Designing a minibinder against a MerR-type helix-turn-helix protein

The target is a protein with a MerR-type helix-turn-helix domain from an unclassified Bacteroidota bacterium, and the sequence here may be just one domain of it. The site is mostly helical, taking in a long C-terminal helix and a neighboring surface formed earlier in the chain.

Target sequence: MAEKLFYKIGEVADILSITPSQLRYWEQEFSFLKPKKNDKGTRYYSQKNIVQAQLVFHLLKEKGMTIAGAREYLERRKNDQSLEKLEVISTLKKTKTLLTEISQLLDSVK

The starting binder, 80 residues with three helices: DKRKEILRKFIEAARDLMLLFFQIPIIKDPGFAKEVNDWAMEAIKEFEEFYNRFQKNGGEGDPAIALFFKLVKKETKKSD

Predicted starting complex, target first:
């Protein structure tokens, strides 16, 4: 069975728990986030585009950066492998904590 | 409601795991990239087990998590 290659903006917004309008705003503010558009202006997000939007979500919503701050961070990150590793480790630690909390909550709920 | 709290944590964990998958292809250190990929694969298995338990015990599913599984299953097949 062929896998879905492209996703509509509503599906991406659902993953991120944001509105499609907010996602369109991020497309304007982050040049790397360029989903394909057809002649009617309908957006088709590739898997790469979804991951790029998740990175934007992380910087703006979880780390609390401004748009300008997130842009600067992404430029620095391209050229600084140590910063890339630190961010990955931070995400790993957060994920481990969340899974532990989920497991504990599931054990307490029957 | 604890079920709502649990679902919120699942959604947050799904976002983190997807962010890790974004970072893996751009990691230039291949040893570190392998460690992150191996850990992410194990975390996804754990996530799926916990989510199945959650739903068996009356937890409501969420479309965002269903889409997460579609995306990560595709990525894990690529790394095989």
């Amino acid at each position: 069975m062929a896998e879905k290659l492209f996703y509509k903006i509503g599906e991406v917004a659902d993953i991120l728990s944001i509105t499609p309008s907010q996602l369109r705003y991020w497309e304007q503010e982050f040049s790397f986030l360029k989903p394909k558009k057809n002649d009617k202006g309908t957006r088709y997000y590739s898997q790469k585009n979804i991951v790029q939007a998740q990175l934007v979500f992380h910087l703006l919503k979880e780390k609390g950066m401004t748009i300008a701050g997130a842009r600067e961070y992404l430029e620095r990150r391209k050229n600084d492998q140590s910063l890339e590793k630190l961010e990955v480790i931070s995400t790993l630690k957060k994920t481990k904590t969340l899974l532990t909390e989920i497991s504990q909550l599931l054990d307490s709920v029957k | 409601d604890k079920r709502k709290e649990i679902l919120r944590k699942f959604i947050e964990a799904a976002r983190d795991l997807m962010l890790l998958f974004f970072q893996i292809p751009i990691i230039k250190d291949p040893g570190f990239a392998k460690e992150v990929n191996d850990w992410a694969m194990e975390a996804i298995k754990e996530f799926e087990e916990f989510y199945n338990r959650f739903q068996k015990n009356g937890g409501e599913g969420d479309p965002a998590i269903a889409l997460f599984f579609k995306l990560v299953k595709k990525e894990t097949k690529k790394s095989d």

Every structure and every change in binding described here comes from a computer model's assessment of predicted interfaces, with nothing measured. All mutations are in the binder, and each mutant is compared with the parent, the best design up to that point.

Mutant 1. In the first helix, F10 rests on target I102, while E12 touches target K94 and L98, forming a salt bridge with K94 but lying near the like-charged E62. What does F10->W + E12->K do? Prediction: It comes out far behind, and the model cannot place it reliably. A larger ring may crowd I102 and lysine may repel K94, but the two effects cannot be separated.

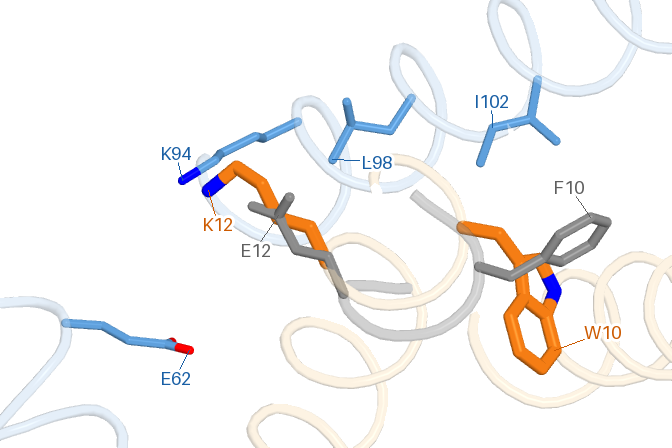
F10->W + E12->K beside target E62, K94, L98 and I102, with old side chains in gray, new ones in orange and target residues in blue. The close-ups each come from a single predicted structure, whose polar contacts are dashed; a bond that most other predictions lack is treated as absent in the text.

Mutant 2. Along the same helix, K9 lies on target L98, I102 and L105 and pairs with E101. R15 touches target L16 and F57, M18 meets target Q54, and L20 covers target V88, T91 and L92. How does K9->L + R15->L + M18->N + L20->S fare? Prediction: It falls behind, with no dependable binding arrangement. Giving up a charge pair and nonpolar surface together could be responsible.

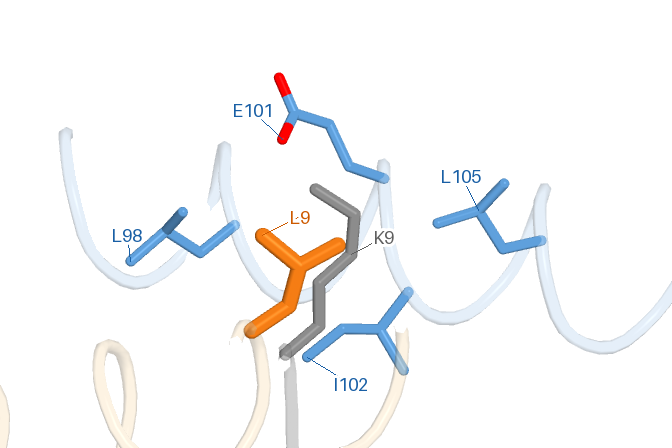
K9->L near target L98, E101, I102 and L105.

Mutant 3. N57, in the second helix, has no consistent contact with the target. Does N57->Q make a difference? Prediction: It comes out level with the parent, which stays. The longer amide hydrogen-bonds to the backbone of target L106, while binder K2 loses hold of target S108 and V109, so gain and loss may cancel.

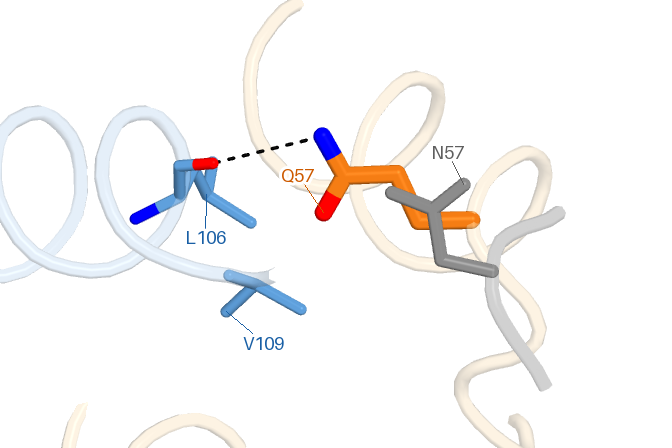
N57->Q near target L106 and V109.

Mutant 4. In the first helix, F21 has no regular partner, F22 lies against target V51, Q52 and L55, and I26 grazes target R77 and E84. A43, in the second, only just reaches target L99. What follows from F21->V + F22->Y + I26->E + A43->Y? Prediction: The mutant comes out ahead, and all four mutations carry forward. Y43 spreads over target L92, T95, K96 and L99, replacing binder W39 at T95 and K96. Y22 keeps only target V51, and V21 and E26 contribute little direct contact. Filling the space at position 43 is a plausible reason, though that mutation is never tested alone.

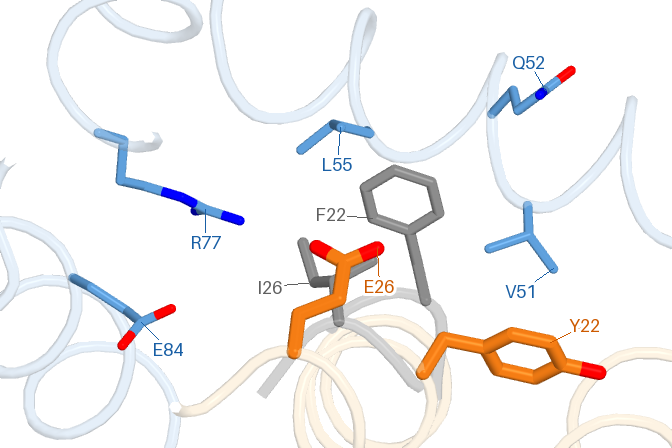
F22->Y + I26->E near target V51, Q52, L55, R77 and E84.

Mutant 5. N57 still lacks a partner, and K74, in the third helix, hydrogen-bonds to target Q47. Where does N57->Q + K74->N land? Prediction: Little changes, and the parent is kept. N74 preserves the bond to Q47, and Q57 again finds the backbone of target L106, while binder Q23 loses a hydrogen bond to target R77. Position 74 apparently can do without its charge.

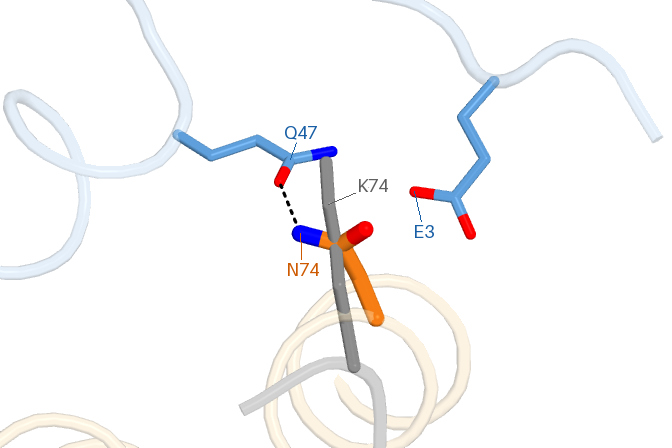
K74->N near target E3 and Q47.

Mutant 6. V36, in the second helix, sits against target V88. What happens with V36->F? Prediction: This mutant ends far behind, and its placement on the target is uncertain. Valine probably occupies a tight space between helices that cannot accept a phenyl ring.

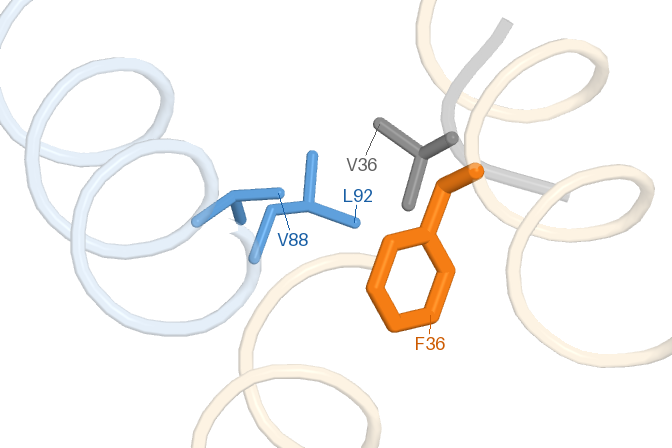
V36->F, overlaid on the parent's pose, with target V88 and L92.

Mutant 7. In the current parent, R15 lies along target Q54 and F57 and forms a salt bridge with target E62. How does R15->V compare? Prediction: It trails the parent by a wide margin. Valine touches only target H58, and binder L19 loses target Q54. A short side chain probably cannot reach enough of this surface, and its branching is also less favorable in a helix.

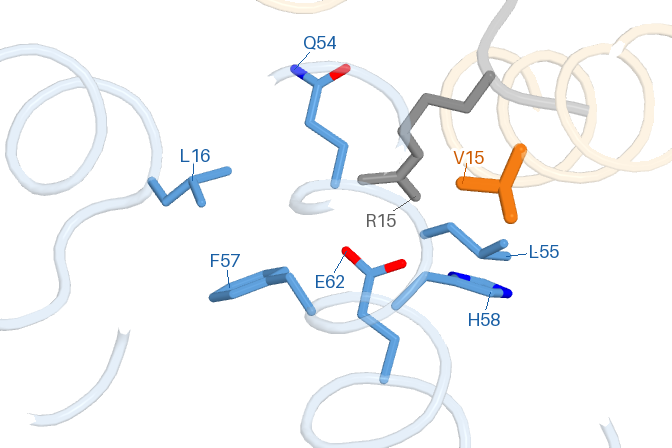
R15->V near target L16, Q54, F57, H58 and E62.

Mutant 8. D16, in the first helix, touches target T91 and pairs with K94, but also sits near the target's acidic E62. L71, in the third, rests on target Q47. What is the effect of D16->S + L71->I? Prediction: The pair comes out ahead and joins the parent. S16 hydrogen-bonds to target T95, I71 stays on Q47, and binder Y22 gains target K48, though binder K74 loses its bond to Q47. Relieving repulsion from E62 may outweigh the lost salt bridge, but neither mutation is isolated.

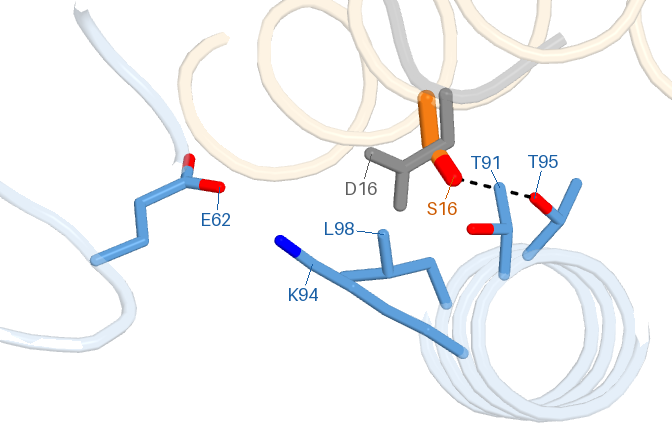
D16->S near target E62, T91, K94 and T95.

Mutant 9. L19, in the first helix, nestles against target Q54, L55 and H58. F50, in the second, covers target L99, I102, S103 and L106. What comes of L19->K + F50->L? Prediction: The mutant finishes behind. K19 trades its packing for a salt bridge with target E87, while L50 keeps the same neighbors. The charge pair may be poor compensation for leucine's fit, although the smaller side chain at 50 could also cost something.

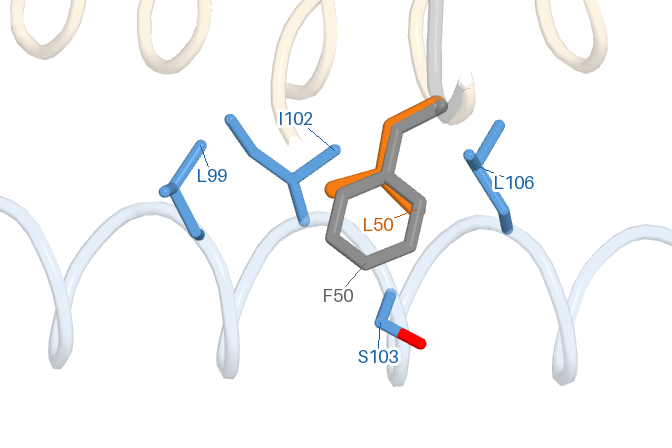
F50->L, with the parent overlaid on the new pose, beside target L99, I102, S103 and L106.

Mutant 10. K28, in a loop, touches target Q81, and L67, in the third helix, lies on target Y7, Q47 and I50. How does K28->R + L67->A turn out? Prediction: The parent stays ahead. R28 adds a hydrogen bond to the backbone of target K78, but A67 gives up leucine's partners and touches target I15 instead. The lost packing may exceed the polar gain.

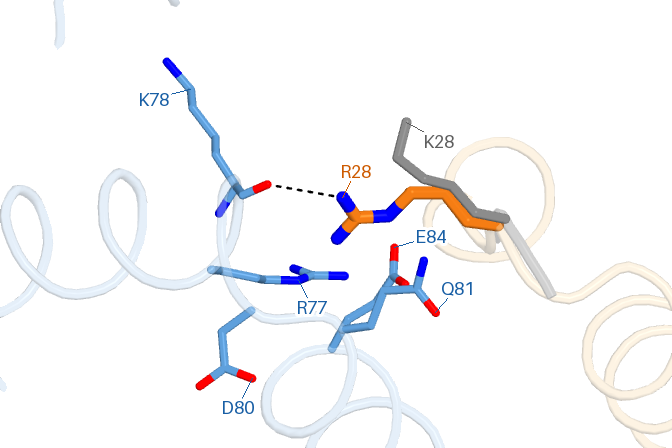
K28->R near target R77, K78, Q81 and E84.

Mutant 11. F10 meets target I102, M18 meets target Q54, F50 covers the patch from target L99 to L106, and A64 brushes target I15. What does F10->Y + M18->R + F50->H + A64->G bring? Prediction: It drops far behind. Y10 keeps I102, R18 keeps Q54 and hydrogen-bonds to the backbone of I15, H50 loses L99, and G64 has no lasting contact. Polar groups on a greasy patch and a helix-loosening glycine could both contribute.

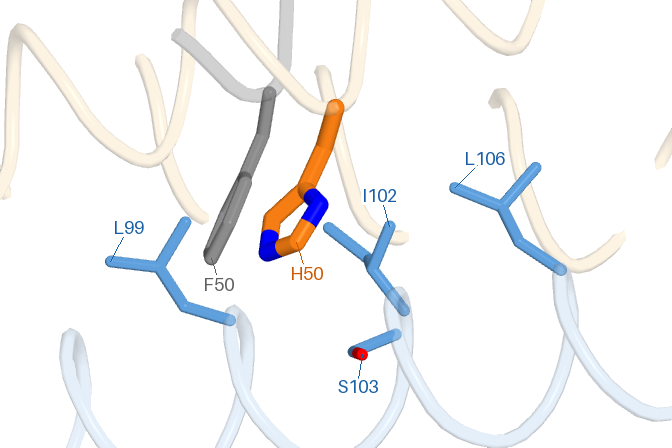
F50->H beside target L99, I102, S103 and L106.

Mutant 12. M18 has target Q54 as its partner. What about M18->W? Prediction: It comes out behind. The ring touches target I15, I50, V51 and Q54, but binder L19 loses target Q54 and binder Y22 loses target K48. Bulk here may displace neighbors, so a broader footprint need not mean a better fit.

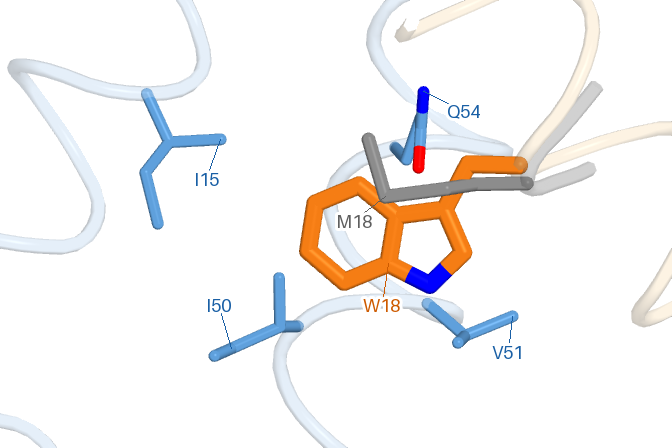
M18->W beside target I15, I50, V51 and Q54.

Mutant 13. L19 contacts target Q54, L55 and H58, and F32, in the second helix, contacts target K85, V88 and I89. In the third, L67 lies on target Y7, Q47 and I50, and K70 hydrogen-bonds to Y7. Where does L19->F + F32->Y + L67->N + K70->A end up? Prediction: Behind the parent. F19 shifts to target L55 and T91, Y32 keeps only K85, N67 touches target Y7 and I15, and A70 loses the hydrogen bond. Binder D29 also loses its salt bridge with K85. The cost may be spread over several positions.

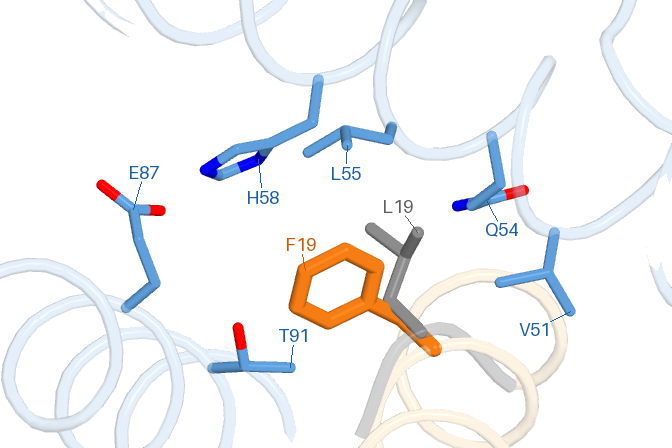
L19->F among target Q54, L55, H58 and T91.

Mutant 14. R53, in the second helix, rests on target L106 and forms a salt bridge with target D107. Does R53->H change things? Prediction: The two designs are about even, so R53 remains. Histidine keeps L106 without the salt bridge, and binder S16 gains a hydrogen bond to the backbone of target T91. The charge pair appears dispensable.

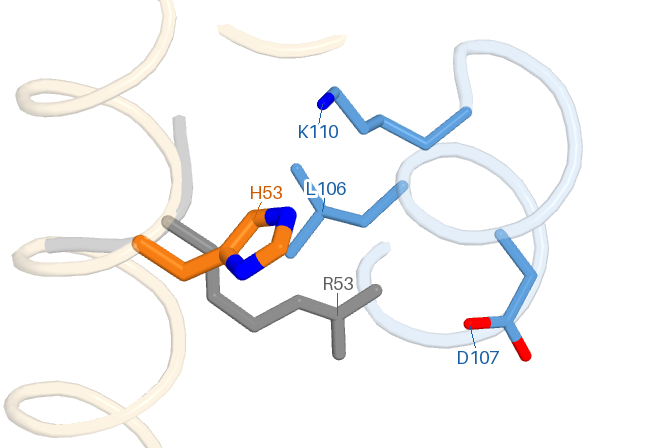
R53->H near target L106, D107 and K110.

Mutant 15. L19 sits against target Q54, L55 and H58. What does L19->F do alone? Prediction: It comes out behind. The ring keeps L55 but turns toward target E87 and T91, and binder S16 loses its bond to target T95. Leucine's shape seems to suit this space better than a rigid ring.

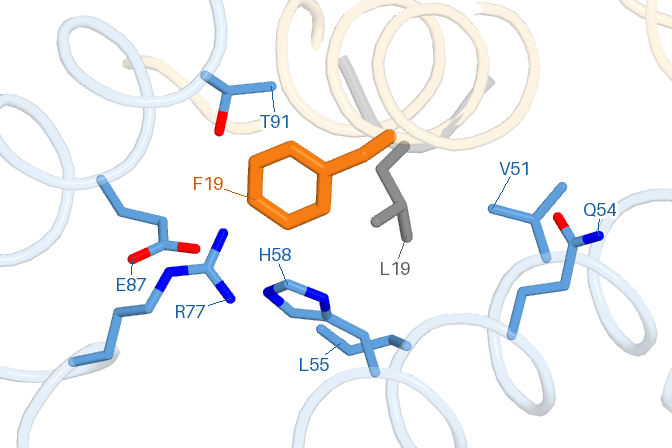
L19->F near target Q54, L55, H58, E87 and T91.

Mutant 16. L19 has those same partners, and F50 covers target L99, I102, S103 and L106. How does L19->F + F50->L perform? Prediction: This combination also lags the parent. F19 touches target L55, H58, E87 and T91, L50 keeps its neighbors, and S16 again loses target T95. The ring at 19 could account for the setback, and leucine at 50 does not make up for it.

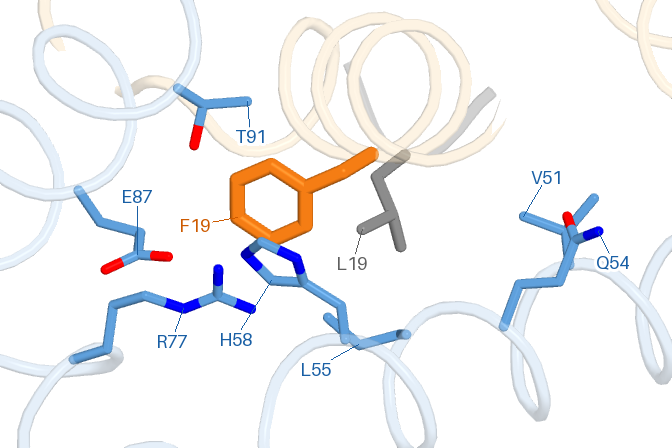
L19->F with target L55, H58, R77, E87 and T91.

Mutant 17. L17 touches target T95, L19 touches target Q54, L55 and H58, F47 rests on target L99, and R53 meets target L106 and D107. What results from L17->R + L19->Y + F47->H + R53->M? Prediction: It lands far behind, without a trustworthy modelled complex. Adding charge and polarity to the binder's nonpolar face is a possible cause, but no single mutation can be blamed.

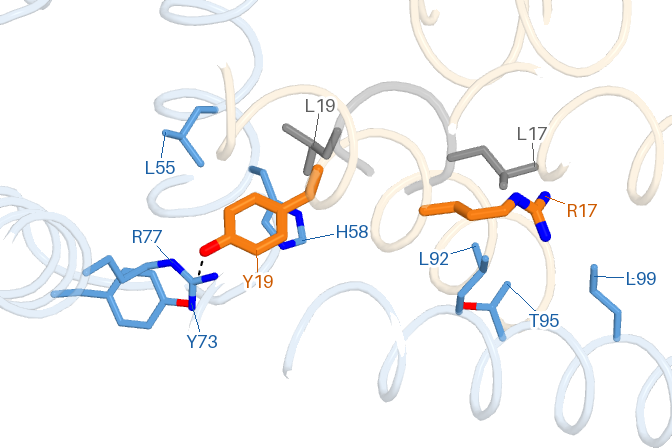
L17->R + L19->Y near target L55, H58, R77, L92, T95 and L99.

Mutant 18. R15 now touches target L16 and hydrogen-bonds to the backbone of target I15 and L16. What does R15->W do? Prediction: It comes out ahead and becomes the parent. Tryptophan lies across target I15, L16, I50, V51 and Q54. Binder L19 moves from target Q54 and H58 to V51, and S16 loses its bond to target T95. The broad ring probably buries a nonpolar patch that arginine covers only partly and valine fails to reach.

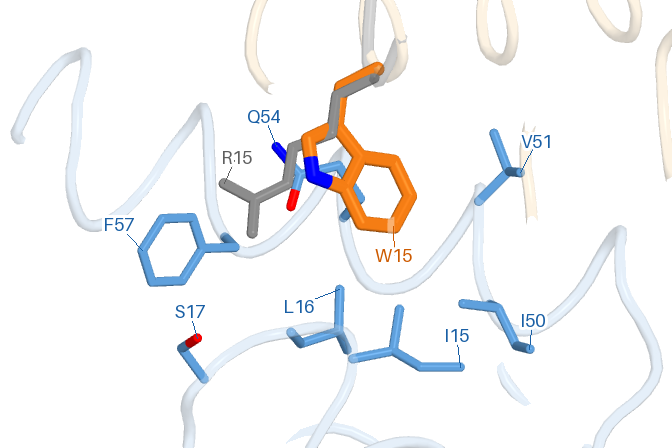
R15->W beside target I15, L16, I50, V51 and Q54.

The best design overall is mutant 18, which carries R15->W + D16->S + F21->V + F22->Y + I26->E + A43->Y + L71->I. It comes out far ahead of the start in the prediction, with a confidently modelled interface.

Final sequence: DKRKEILRKFIEAAWSLMLLVYQIPEIKDPGFAKEVNDWAMEYIKEFEEFYNRFQKNGGEGDPAIALFFKIVKKETKKSD

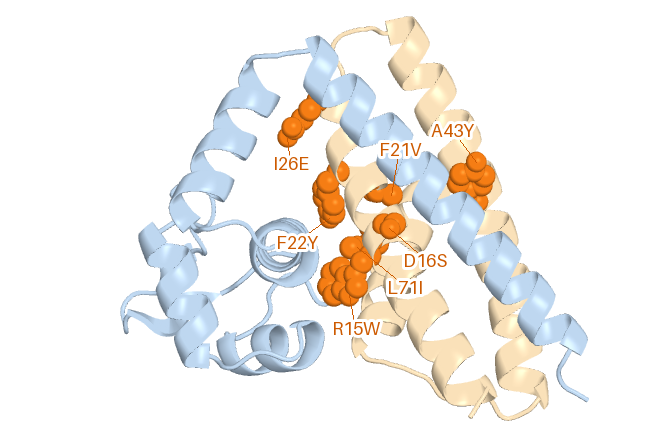
The final complex, with the target in pale blue, the binder in pale orange and side chains that differ from the start as orange spheres.

So what does this target want? The predictions favor nonpolar coverage of two surfaces. Along the target's long helix, from V88 to L106, the binder supplies aliphatic L17, L20 and V36 and aromatic F10, F32, Y43, F47 and F50. On the patch around target I15, L16, I50 and V51, the predictions favor a large ring at binder position 15, supported by flexible M18, leucine at 19, and Y22 and L67 nearby. The evidence is clearest at 15, 18, 19 and 36, where single mutations are tested.

Binder K9, D29, E46 and R53 form salt bridges with target E101, K85, K96 and D107, though the last seems optional, and positions 57 and 74 tolerate polar swaps. A neutral serine at 16, where aspartate lay near target E62, belongs to a favored pair of mutations. The predictions disfavor valine at 15, tryptophan at 18, phenylalanine at 19 or 36, and combinations that make the nonpolar face more polar.